User: What is the target?

Advisor: It is the DNA mismatch repair protein MutS from Verrucomicrobiota, possibly just one domain of it.

Target: MESYKEIEITGTLDLHHFQPREIIPLIDEYLRECLKSSIFEGRIIHGKGTGTLKRTVQSHLQKHPLVKDYWNGDQTSGGWGATCFSLITQKDCRQDNLQDA

User: Where is the site on it? I am starting from this 89-residue minibinder: DARERARRIIRENVGEMLGKIREMRPKIPSGVVNVIIDVVREYVPLGESLAQGLYLLLRARMRANKIDASNITDDEYKELLQVIIEALQ

Modelled complex:
Amino acid sequence: MESYKEIEITGTLDLHHFQPREIIPLIDEYLRECLKSSIFEGRIIHGKGTGTLKRTVQSHLQKHPLVKDYWNGDQTSGGWGATCFSLITQKDCRQDNLQDA
Amino acid sequence: DARERARRIIRENVGEMLGKIREMRPKIPSGVVNVIIDVVREYVPLGESLAQGLYLLLRARMRANKIDASNITDDEYKELLQVIIEALQ
């Protein structure tokens, strides 16, 4: 293994640069990497626009088995241009919890 | 204008750099995704948010196409690089 630095996963995913068809796969991969990195809360920046990207993001988070909850950003977390989320914790990670939502 | 020029520079130099890597090291080791992203970062300063997104996009594409990262073919490598180029347009 060389001293090559890998790209770090952070608690913020910015979707501004990506085409709509890439959004759902991007979110899925991001949430997997968040769990691997022990990031259990974060935010996704989608912008305010027409609301289409926001709706896509929130609809997907609602269905996602790793997502415990999501909510609109406030002024300190990006406002209506961002959606915050929390992931299930490893301590109570059962299929029943995902189905209860 | 300046953004369009930056995109053209990335496209031209990433392809050339990748070709040079293949000539000198005919089989890229595990971590091909990181090599591609690093090549892109070397030619244009990328914000951390964009670099993260490009990394995740490449991983998503590999998963969607069931590409085994340890056995990336030249054709698959070209497809992954094209994803970066299209994302920057």

Advisor: The site spans the target's N-terminal stretch, mostly loop with a short strand, and the helix that follows. All structures and outcomes here are computed predictions, not assay measurements.

User: Does the binder swap p.Leu56Ile enhance affinity over the starting design?

Advisor: No, predicted affinity is comparable. On helix 3, Leu56 lies against target Ile9, Leu26, Glu29, Tyr30 and Glu33. Isoleucine keeps all but Glu33, so this largely hydrophobic patch seems to accept either shape.

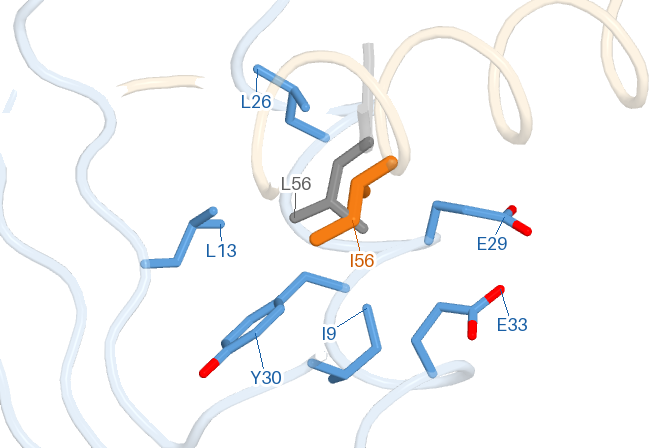
The p.Leu56Ile swap near target Ile9, Leu26 and Tyr30, with the old side chain gray, the new one orange and target residues blue. The close-ups each come from a single predicted structure, whose polar contacts are dashed; the text counts only contacts that most of the models share.

User: Evaluate p.Arg25Asn: better binder, worse or equivalent?

Advisor: Equivalent, as modelled. Neither side chain at this loop position makes lasting contact with the target.

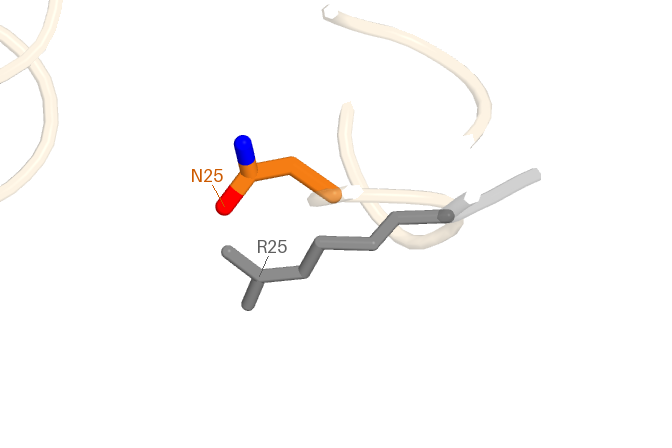
The p.Arg25Asn swap, with the old binder overlaid on the new pose and no target residue close enough to draw.

User: Classify p.Gln52Val as affinity-enhancing, affinity-reducing or neutral.

Advisor: Affinity-reducing, by prediction. Gln52 on helix 3 touches target Ile9 and hydrogen-bonds to Thr10 and the backbone of Thr10 and Thr12. Valine's side chain cannot make such bonds, which may be why no reliable pose emerges.

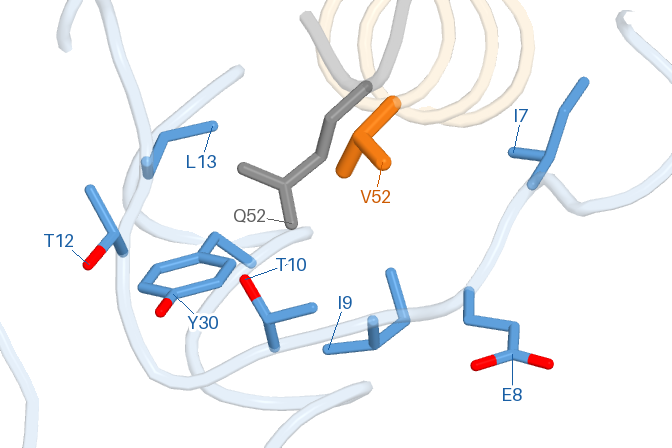
The p.Gln52Val swap near target Ile9, Thr10 and Thr12.

User: What is your best estimate for p.Arg63Tyr: does it strengthen, weaken or preserve binding?

Advisor: It weakens binding, by this estimate. Arg63 on helix 3 forms a salt bridge with target Glu29 and rests against Arg32 despite their like charges. With tyrosine the placement becomes uncertain, suggesting that the bridge outweighs the repulsion.

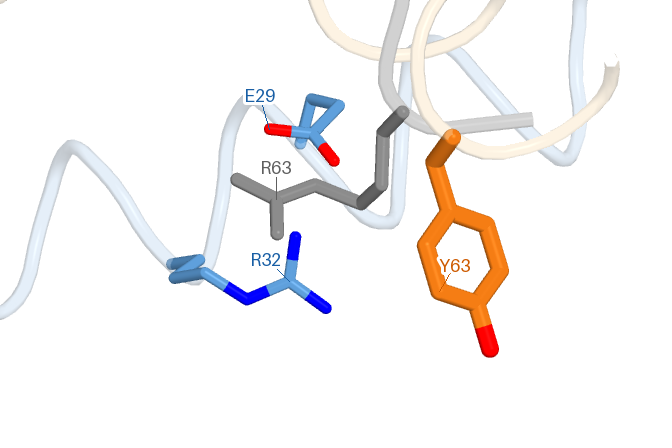
The p.Arg63Tyr swap near target Glu29 and Arg32.

User: Tell me whether p.Ala60Phe gains or loses affinity.

Advisor: It is predicted to lose affinity. Ala60 on helix 3 nestles against target Pro25 and Glu29. Phenylalanine yields no dependable pose, probably because a ring is too bulky between the two helices.

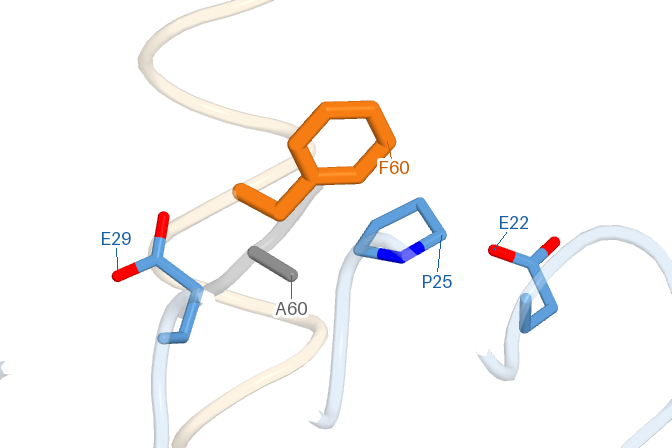
The p.Ala60Phe swap near target Pro25 and Glu29.

User: Is p.Asn65Ser something I'd regret ordering?

Advisor: No, it improves predicted binding and gives the new working design. Neither residue at this helix 3 position steadily touches the target. Binder Leu56 now reaches target Leu13, so the benefit may be indirect.

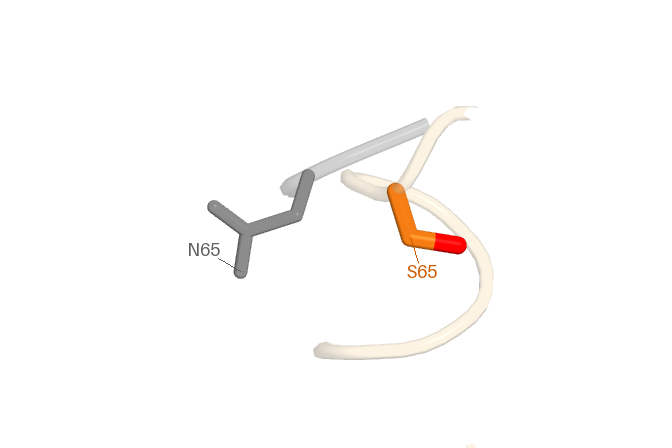
The p.Asn65Ser swap, with no target residue close enough to draw.

User: Does p.Leu81Phe enhance affinity over the working design?

Advisor: No, computed affinity is diminished. Both side chains on helix 4 meet target Ile7, but binder Leu46 loses target His17 and binder Leu56 loses target Leu13. The larger ring may nudge the binder out of position.

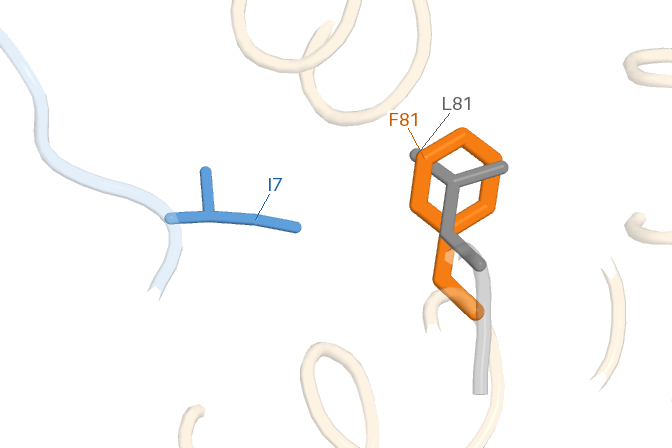
The p.Leu81Phe swap beside target Ile7.

User: Is p.Tyr55Phe a better, worse or equivalent binder?

Advisor: A far worse binder, as predicted. Tyr55 on helix 3 covers target Ile7 and Ile9, whereas phenylalanine keeps only Ile9, and binder Leu56 loses target Leu13. The hydroxyl may help seat the ring, although no hydrogen bond to the target appears.

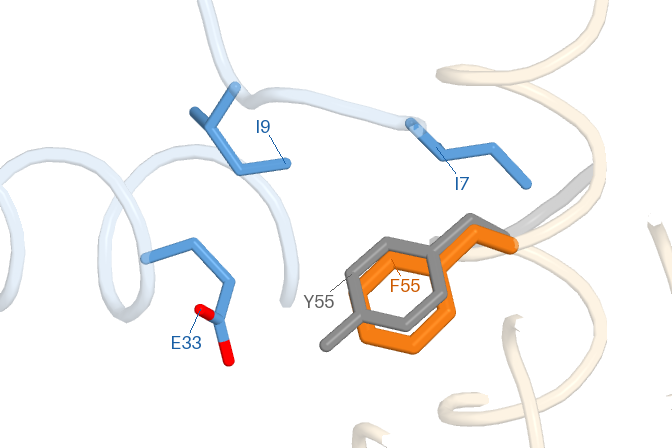
The p.Tyr55Phe swap near target Ile7, Ile9 and Glu33.

User: How would you classify p.Ala51Lys?

Advisor: Affinity-enhancing in the model, so it joins the working design. Lysine on helix 3 keeps alanine's contact with target Ile7 and adds a salt bridge to Glu6, while binder Lys78 gains a hydrogen bond to the target's Ile7 backbone. Positive charge plausibly suits this acidic stretch.

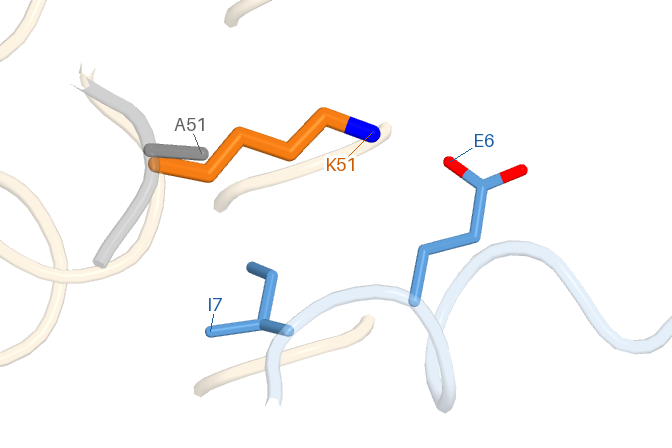
The p.Ala51Lys swap near target Glu6 and Ile7.

User: What is your estimate for p.Tyr43Phe + p.Glu79Lys?

Advisor: The pair weakens binding, by this estimate. On helix 2, phenylalanine keeps target Phe18 and adds His17, but lacks tyrosine's hydrogen bond to the Gln19 backbone. On helix 4, lysine gives up glutamate's contact with target Tyr4. Despite gains elsewhere, binder Glu42 also loses its salt bridge to target Arg21. Neither swap can be blamed alone.

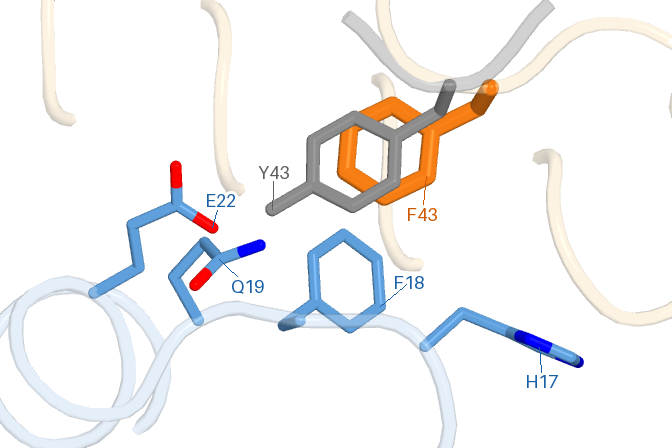
The p.Tyr43Phe swap near target His17, Phe18 and Gln19.

User: With Lys51 in the binder, does p.Leu81Phe gain or lose affinity?

Advisor: It again loses predicted affinity. The ring still meets target Ile7, and binder Arg59 gains a bridge to target Glu33, but the binder's Lys78 hydrogen bond and Glu42 bridge disappear. Leucine appears to fit better in both backgrounds.

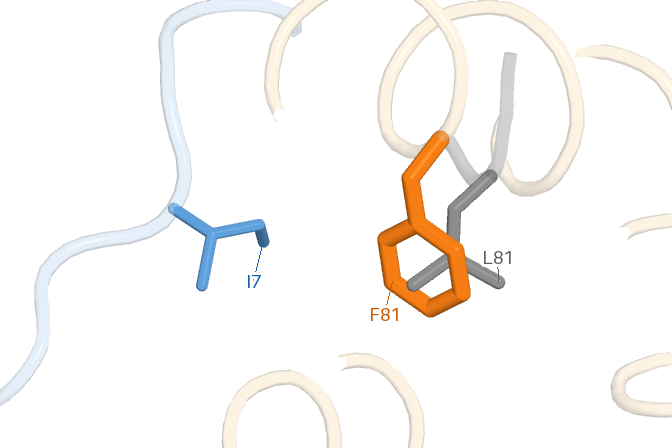
The p.Leu81Phe swap next to target Ile7.

User: Would I regret ordering p.Asp75Val?

Advisor: Not really; expected binding is about unchanged. Asp75 on helix 4 touches target Tyr4 and valine does not, so that contact seems dispensable.

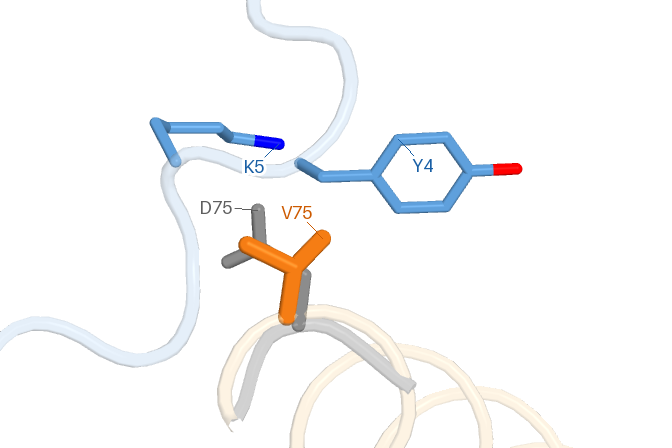
The p.Asp75Val swap near target Tyr4 and Lys5.

User: Does p.Glu79Leu show enhanced affinity?

Advisor: No, modelled affinity is comparable. Leucine loses glutamate's contact with target Tyr4, while binder Met17 picks one up. Losing that contact therefore need not explain the earlier pair's decline.

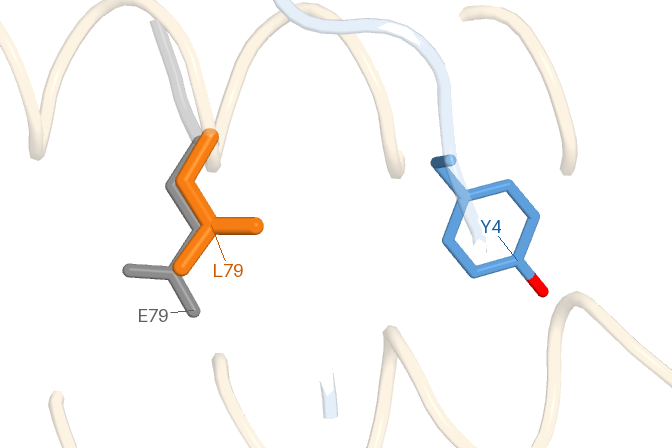
The p.Glu79Leu swap near target Tyr4.

User: Evaluate p.Leu46Ile: better, worse or equivalent?

Advisor: Equivalent, by prediction. Leu46, in a loop, only grazes target His17, and isoleucine makes no stable contact. The pose shifts: binder Asn34 gains a hydrogen bond to the target's Ile7 backbone, while binder Glu42 and Tyr43 lose target Arg21 and Phe18. These changes may roughly cancel.

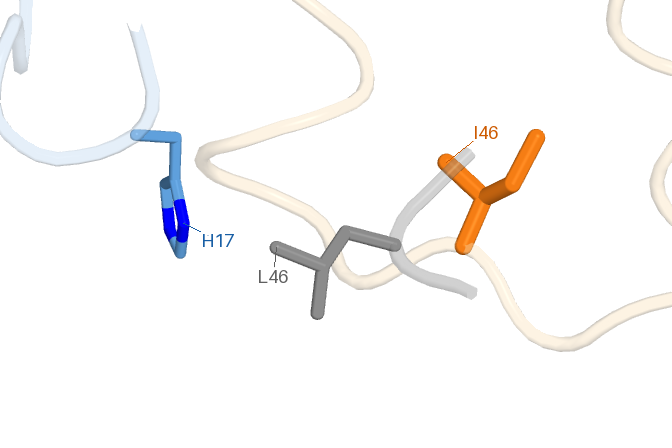
The p.Leu46Ile swap near target His17.

User: Classify p.Ile28Gly for me.

Advisor: Affinity-enhancing, as computed, and it enters the working design. Neither residue at this loop position holds the target, but the pose moves. Binder Met24 meets target Ser3, and binder Asn34 meets target Tyr4 and Glu6. Binder Tyr43 leaves target Phe18, and binder Glu42 loses both its bridge to target Arg21 and its unfavorable proximity to Glu22. Glycine may loosen the loop, but p.Leu46Ile makes a similar shift without benefit, so the contacts do not fully explain this.

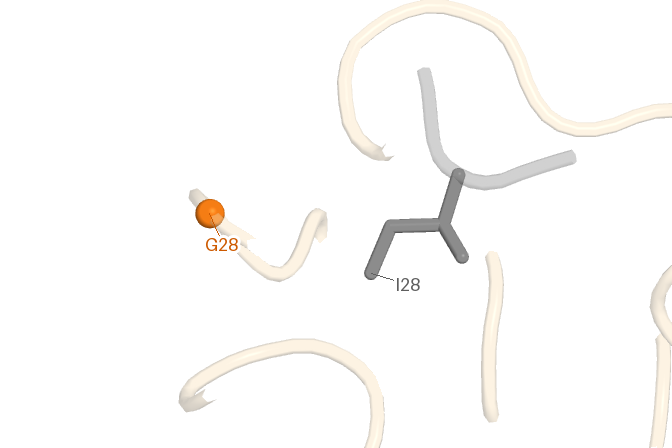
The p.Ile28Gly swap, with the old binder overlaid on the new pose and no target residue close enough to draw.

User: Would you estimate that p.Asp38Tyr + p.Lys51Ala strengthens, weakens or preserves binding?

Advisor: It strengthens binding, by this estimate, and both swaps carry forward. On helix 2, tyrosine contacts target Tyr4 as aspartate does, perhaps with more surface. In the shifted pose Lys51 has no salt bridge left and merely brushes target Ile7, as does alanine. Binder Gln52 also moves its hydrogen bond from the target's Thr10 backbone to that of Glu8. The credit cannot be divided between the swaps.

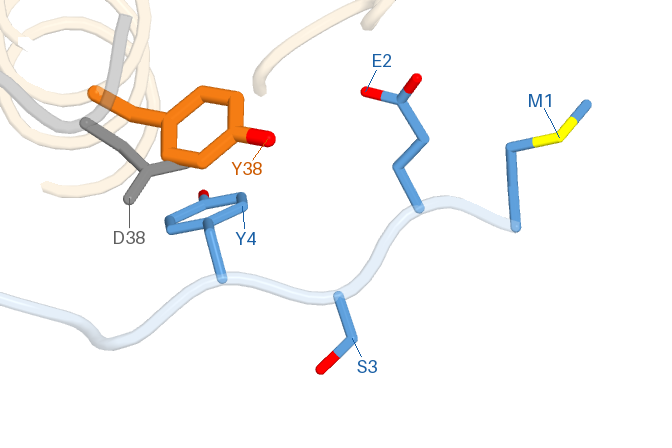
The p.Asp38Tyr swap near target Glu2, Ser3 and Tyr4.

User: Tell me whether p.Ala51Leu + p.Gly53Met gains or loses affinity.

Advisor: It is predicted to lose a great deal. On helix 3, leucine presses more fully on target Ile7, and methionine leans on Phe18, where glycine only skims Phe18 and Leu26. Binder Ser49 loses its hydrogen bond to target His17, and binder Gln52 moves back from target Glu8 to Thr10. Crowding is a plausible cause, though neither swap is tested alone.

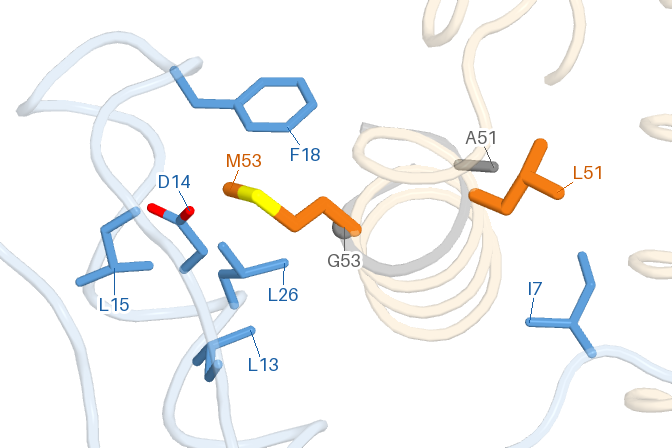
The p.Ala51Leu + p.Gly53Met swaps near target Ile7, Phe18 and Leu26.

User: Which design is best overall?

Advisor: The one carrying p.Ile28Gly + p.Asp38Tyr + p.Asn65Ser, with position 51 back to alanine. It is predicted to bind far better than the starting design, with a confidently modelled interface.

Final design: DARERARRIIRENVGEMLGKIREMRPKGPSGVVNVIIYVVREYVPLGESLAQGLYLLLRARMRASKIDASNITDDEYKELLQVIIEALQ

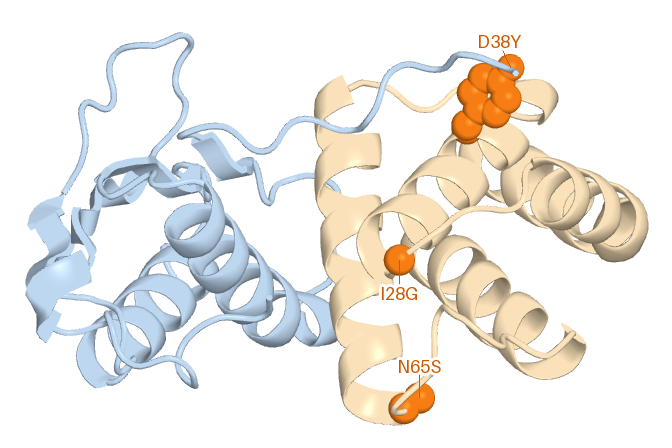
The final complex, with the target pale blue, the binder pale orange and side chains that differ from the start as orange spheres.

User: What does this target want from a binder?

Advisor: The predictions favor an interface carried by the binder's helix 3. It needs tyrosine at 55 over target Ile7 and Ile9, leucine or isoleucine at 56 against target Leu26 and Tyr30, and a hydrogen-bonding glutamine at 52 beside the target's backbone. Binder Leu50 and Leu57 cover target Phe18, while binder Arg59 and Arg63 pair with target Glu33 and Glu29. On helix 2, Asn34 and Tyr38 flank target Tyr4. Away from direct contact, glycine at 28 and serine at 65 are favored.

The predictions argue against phenylalanine at binder positions 55, 60 or 81, valine at 52, tyrosine at 63, and enlarging 51 and 53 together. They also disfavor combining phenylalanine at 43 with lysine at 79.